Recognition of a Collinsella RelE toxin by a helical minibinder

The target is the addiction module toxin RelE from Collinsella, possibly a single domain of it, and the binder has 74 residues. All structures and binding effects described here are inferred by computation, not observed in experiments.

Target sequence: MACEVLLSDTARHQRDAIILFLTEDARATQRASAFIDELDEVIARLAAYPEFYPLARDEKLARNGYRKANVAGYIVLHRHVDNRVYITNIFHERQDYARLV

Starting design: MSRKRRRLRALIEIIYGTARRELRELRREGRASPELVQAIAERALRALSNLRRAFEEAREDAEELSEAVRRLAA

In silico complex, binder last:
Amino acid sequence: MACEVLLSDTARHQRDAIILFLTEDARATQRASAFIDELDEVIARLAAYPEFYPLARDEKLARNGYRKANVAGYIVLHRHVDNRVYITNIFHERQDYARLV
Amino acid sequence: MSRKRRRLRALIEIIYGTARRELRELRREGRASPELVQAIAERALRALSNLRRAFEEAREDAEELSEAVRRLAA
Repeated sequence: MACEVLLSDTARHQRDAIILFLTEDARATQRASAFIDELDEVIARLAAYPEFYPLARDEKLARNGYRKANVAGYIVLHRHVDNRVYITNIFHERQDYARLV
Repeated sequence: MSRKRRRLRALIEIIYGTARRELRELRREGRASPELVQAIAERALRALSNLRRAFEEAREDAEELSEAVRRLAA
């Protein structure tokens, strides 16, 4: 059963910042194309299988139903509620994302 | 339009939209000095130039939105 996948305003701004960061560096421009393709694949996967990705390892996040997918070294933090998946944050895997939610 | 060109157009539009949003915020806050406006425009133009050089399918769209960035900064 297909779920609606929604990006929060925060997640949209984070995606846009990542794309600008990657495209402004000539050495990283190919990664921007890969990033958007892989993000689209994650969104399609979540629409079909909203709980496909594992729960976040952080206990507080996991208790609140947060899951994570990795897209080109970026974490796509999301949760499945009713018939929707909310992508709440997208940020680099080395950032301290536990306090962002 | 091919699938690849559509994806590249989306990147190009995100770069332009980010510059537009940043300029609007500076203007709303009364901080839109010529130096800050030019810095925002130059960052966007650099990113668009990189896409134009890296992907043939991006050439026309990157050029179009580069002109739009220049108009925003004028």

The starting design lays its first two helices against a mostly helical stretch of the target. On binder helix 1, L11, I14 and I15 form a hydrophobic strip over target I19 and its neighbours, including T23 and I36, while R7 makes a salt bridge with target D37. On helix 2, R43 and R46 pair with target E24, and N50 hydrogen-bonds to the backbone of target T23 and E24. Binder A47, L51, A54 and the loop residue F55 cover the target surface from T23 to S33. Every substitution below is made in the binder.

(1) The first candidate carries L36R, at a helix 2 leucine with no steady target contact. It ranks higher than the starting design and becomes the running best. The arginine makes no steady contact either, so the interface does not explain the gain.

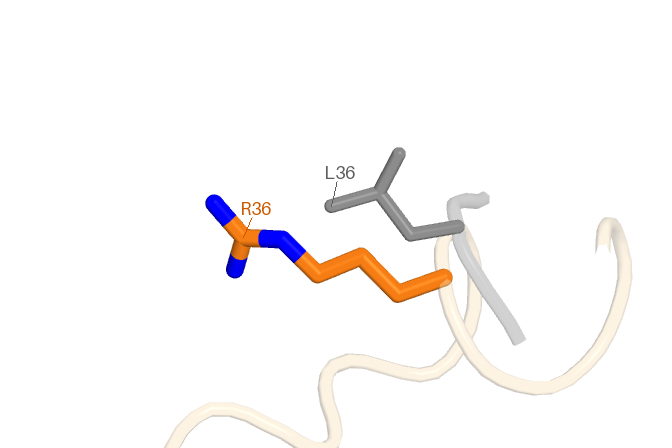
L36R, with no target residue near enough to draw; close-ups show the old side chain in gray, the new one in orange and target residues in blue. Throughout, dashed lines are the polar contacts of just the one model drawn; a bond that most other predictions lack is treated as absent in the text.

(2) A54E replaces a small helix 2 residue that rests on target T29. The substitution is predicted to diminish binding sharply and is dropped. The glutamate touches and hydrogen-bonds to T29, and binder R21 gains contact with target H13, but binder F55 loses its packing on T29 and Q30. The new contacts probably fail to repay the loss of that aromatic packing.

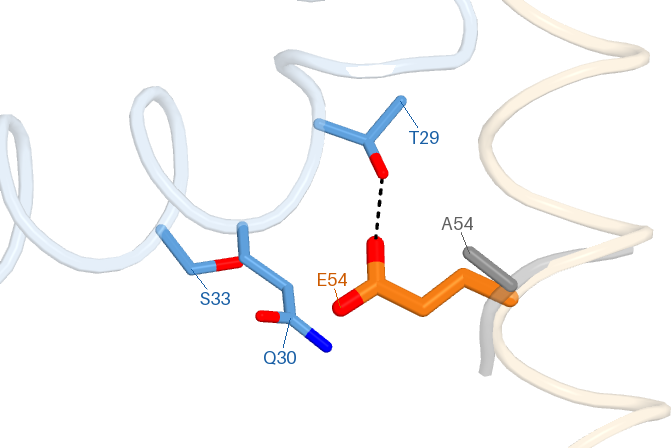
A54E with target T29, Q30 and S33.

(3) L23I exchanges a helix 1 leucine that has no lasting target contact for its isomer. The candidate ranks about level with the running best and is not kept. The isoleucine also stays clear of the target.

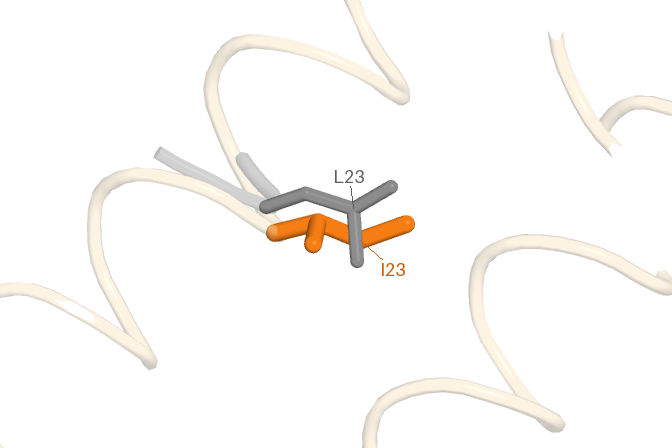
L23I, with no target residue close enough to draw.

(4) I14W, A54T and F55A come together. Originally I14 lies against target R15, D16 and I19, A54 against T29, and F55 against T29, Q30 and S33. The candidate is expected to be a far weaker binder and is discarded. No reliable bound arrangement emerges. Crowding by tryptophan and removal of the phenyl ring are plausible causes, but neither is isolated.

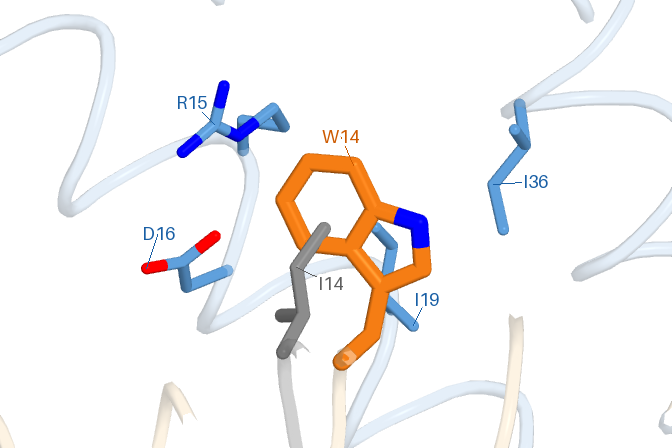
I14W with target R15, D16, I19 and I36.

(5) This candidate combines T18V, R46K and A47L. T18 grazes target D16 and L20, R46 pairs with E24, and A47 sits against T23 and E24. It underperforms in silico and is set aside. V18 now packs against D16 and L20, L47 extends to L20, and binder L11 gains target S33. However, K46 only brushes E24, and binder I15 loses T23. The added bulk may disturb the fit around T23, although the three effects cannot be separated.

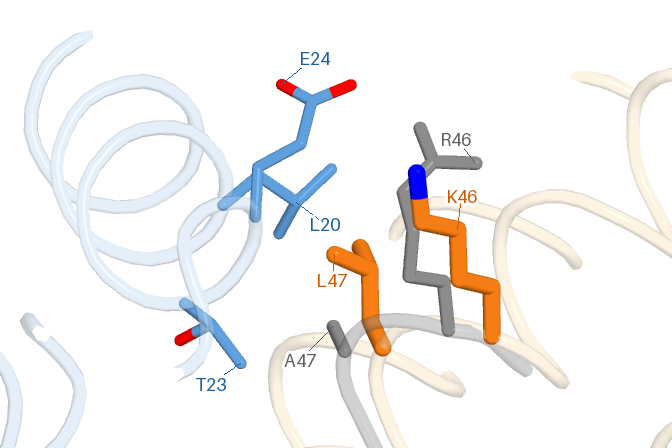
A47L and R46K with target L20, T23 and E24.

(6) G17D and the reversion R36L, both at positions without steady target contact, accompany A54E, where alanine meets target T29. Together they are expected to reduce affinity greatly, and none is adopted. E54 hydrogen-bonds to T29 and leans on Q30, while positions 17 and 36 remain unengaged. As in candidate 2, binder F55 loses T29 and Q30, suggesting a shared cause, though giving up R36 may also cost something.

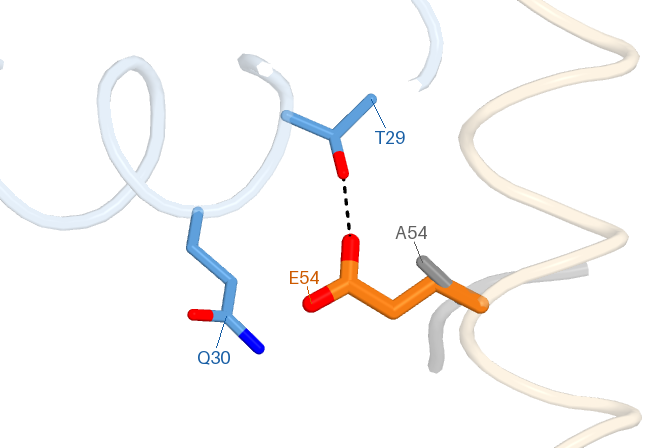
A54E with target T29 and Q30.

(7) R3E, A47K and N50S alter an arginine with no steady contact, the alanine on target T23 and E24, and the asparagine that bonds to their backbone and touches A26. The candidate ranks far lower and is not retained. The binder docks differently: K47 hydrogen-bonds to target S33 and lies on I36, while E3 and S50 hold no steady contact. A long, charged side chain at snug position 47 and a shorter one at 50 could each undermine the original seating.

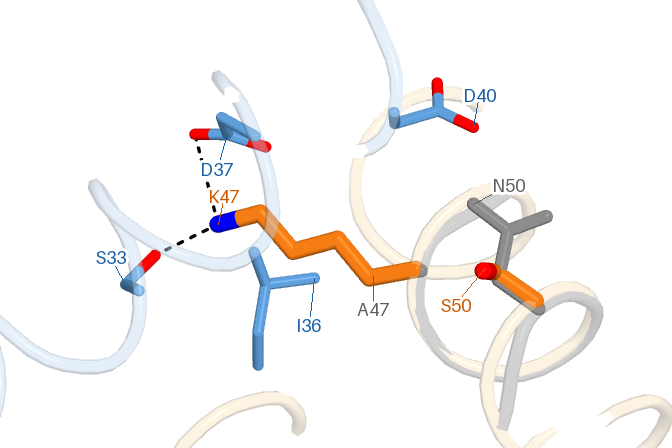
A47K and N50S with target S33, I36, D37 and D40, the old binder being overlaid on the new pose.

(8) L48M changes a helix 2 leucine that does not steadily engage the target. Predicted binding is essentially unchanged, and the leucine stays. Methionine is similarly hydrophobic and adds no contact.

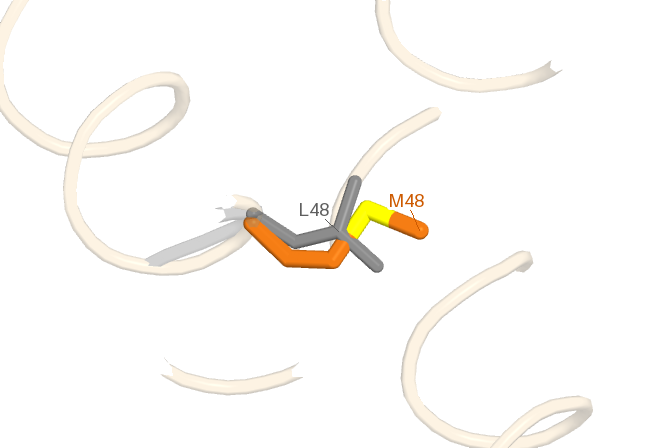
L48M, with no target residue within drawing range.

(9) L8N in helix 1 and L65Y in helix 3 replace leucines without steady target contact, and A54E again replaces the alanine on target T29. The combination is predicted to boost binding and becomes the running best, carrying all three substitutions forward with R36. E54 packs against T29 and Q30 and hydrogen-bonds to Q30. Binder L11 loses target A32, but F55 keeps T29 and Q30. Glutamate therefore seems acceptable when the phenylalanine stays seated. N8 and Y65 make no steady contact and might act through the binder's fold, but no single substitution can be credited.

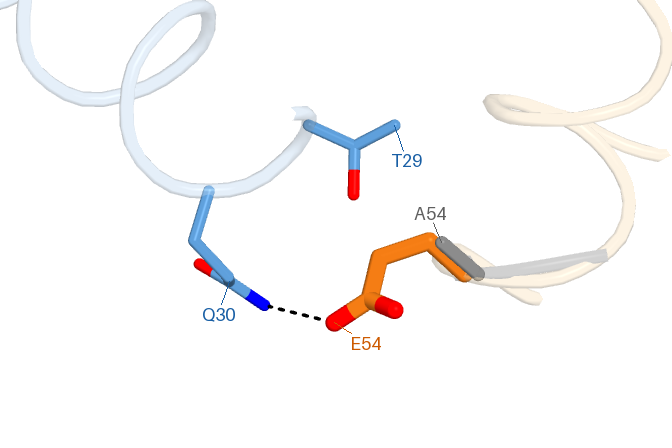
A54E with target T29 and Q30.

(10) R53E reverses the charge of a helix 2 residue with no steady target partner. The ranking hardly moves, and R53 is retained. The glutamate finds no partner either, so charge here appears to matter little.

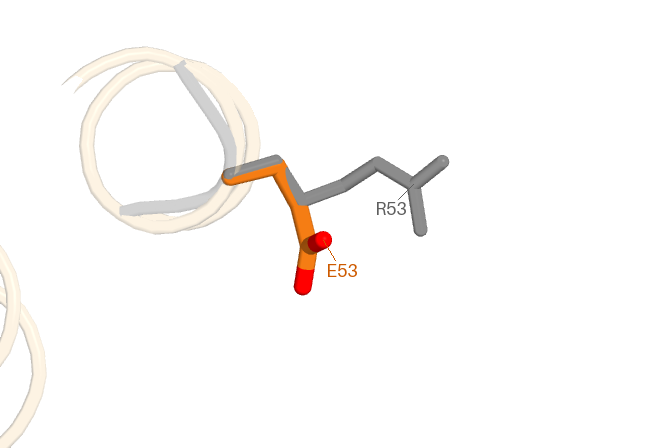
R53E, with no target residue near enough to show.

(11) R7M, L11V and N50Q all fall in the interface. R7 pairs with target D37, hydrogen-bonds to S33 and lies along S33 and I36; L11 covers I19 and I36; N50 bonds to the T23 and E24 backbone. The candidate is expected to be a much weaker binder and is dropped. Its docking is too uncertain to assign contacts. Methionine cannot form a salt bridge, valine fills less space and glutamine holds its amide farther out, so any of them might contribute.

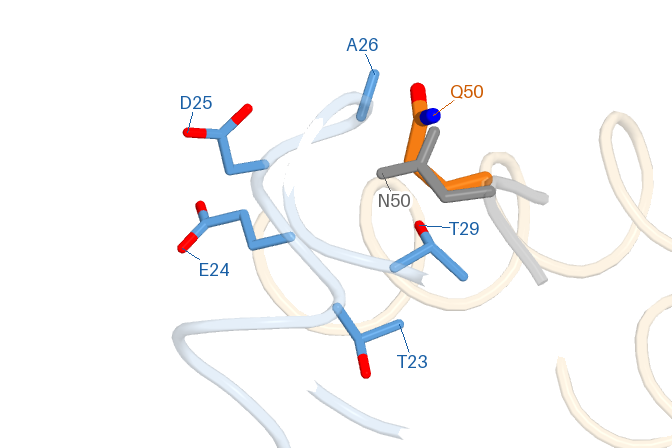
N50Q with target T23, E24, D25, A26 and T29.

(12) The next substitutions are R21Y, R43A and N50S. R21 pairs with target D16 while lying near the like-charged R12, R43 packs on L20 and E24 and pairs with the latter, and N50 holds its backbone bonds. The candidate underperforms badly in silico and is not kept. Y21 rests on target H13, A43 scarcely reaches L20 or E24, and S50 bonds only to the T23 backbone. The combined loss of polar anchoring probably outweighs any relief from repulsion by R12.

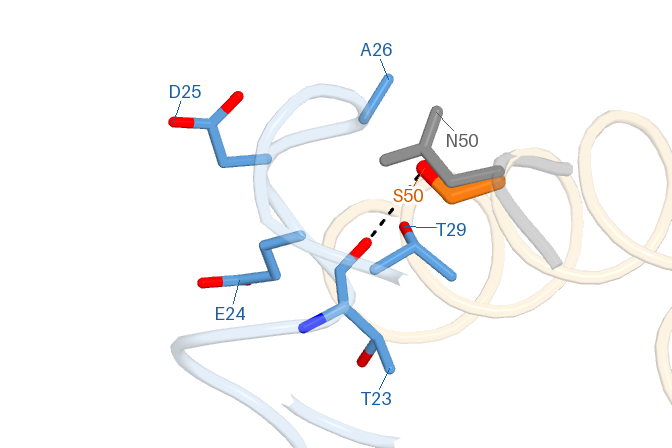
N50S with target T23, E24, D25, A26 and T29.

(13) R7Y, I15V and N50Q replace the arginine on target S33, I36 and D37, the isoleucine on T23, and the backbone-binding asparagine. They are predicted to diminish binding severely and are abandoned. No dependable pose is found. The parallel with candidate 11 points toward positions 7 and 50, without distinguishing them or excluding I15V.

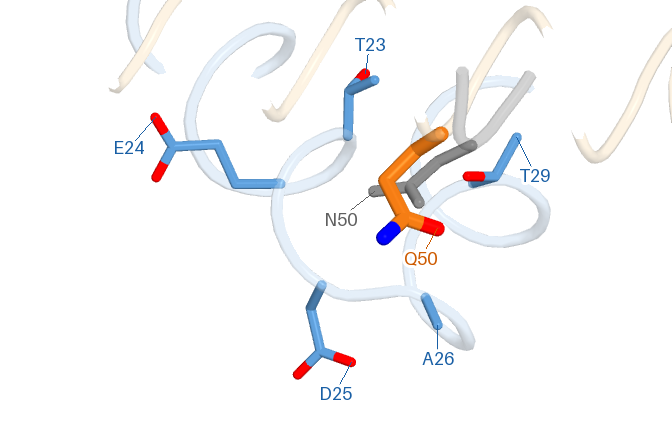
N50Q with target T23, E24, D25, A26 and T29.

(14) R46S alone replaces an arginine that forms a salt bridge with target E24. The candidate performs about equally in silico, and the running best stands. Serine makes only glancing contact with T23 and E24. This salt bridge appears dispensable, perhaps because binder R43 also pairs with E24, which makes R46K a less likely explanation for candidate 5.

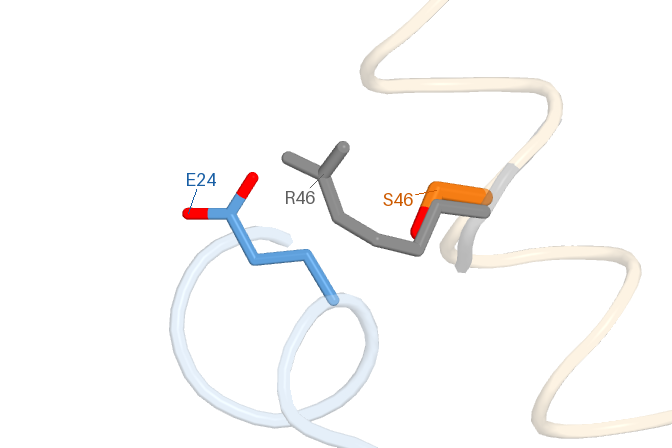
R46S with target E24.

(15) R7I, I14W and F55H change the partner of target D37, the isoleucine on D16 and I19, and the ring on T29 and Q30. The candidate ranks much lower and is discarded. As with candidate 4, which also alters positions 14 and 55, no trustworthy complex results. Lost charge, excess bulk and a more polar ring are all possible causes.

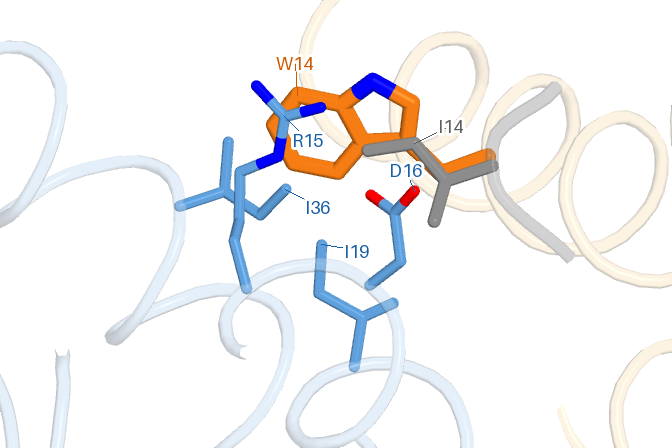
I14W with target R15, D16, I19 and I36.

(16) L11Y replaces the leucine lying on target I19 and I36 with an aromatic residue. It is expected to reduce affinity steeply and is not adopted. Tyrosine keeps those partners, adds T23, A32 and S33, and hydrogen-bonds to T23. Meanwhile binder R7 loses its hydrogen bond to S33, I15 loses T23, and R46 loses its salt bridge. The ring seems too large for the site, gaining contacts by displacing its neighbours.

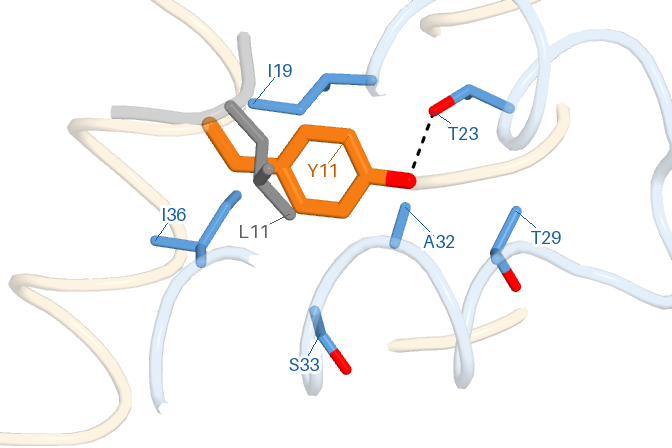
L11Y with target I19, T23, T29, A32, S33 and I36.

The overall best is candidate 9, which carries L8N, L36R, A54E and L65Y. It ranks far higher than the starting design, and its interface is predicted with confidence.

Final design: MSRKRRRNRALIEIIYGTARRELRELRREGRASPERVQAIAERALRALSNLRREFEEAREDAEEYSEAVRRLAA

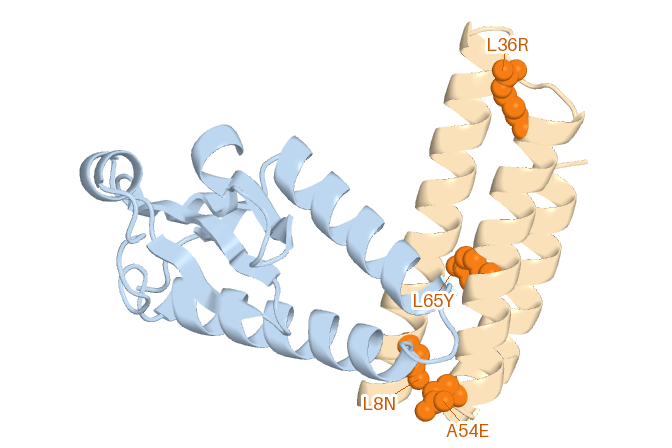
The final complex, with the target in pale blue, the binder in pale orange and side chains that differ from the start as orange spheres.

For this target, the predictions favor medium-sized aliphatic side chains at binder positions 11, 14 and 15, covering target I19, T23 and I36, with a small residue at 47. Around that core they favor arginines at 7, 21 and 43, facing target D37, D16 and E24, and asparagine at 50 to bond to the backbone of T23 and E24. Most of these preferences rest on combined substitutions and remain tentative, whereas R46 proves replaceable in silico on its own. Phenylalanine at 55 is favored against target T29 and Q30, with glutamate at 54 only where that packing survives. Positions away from the interface can also count, as arginine at 36 shows. The predictions argue against tyrosine at 11, probably against tryptophan at 14, and generally against new contacts that dislodge existing ones.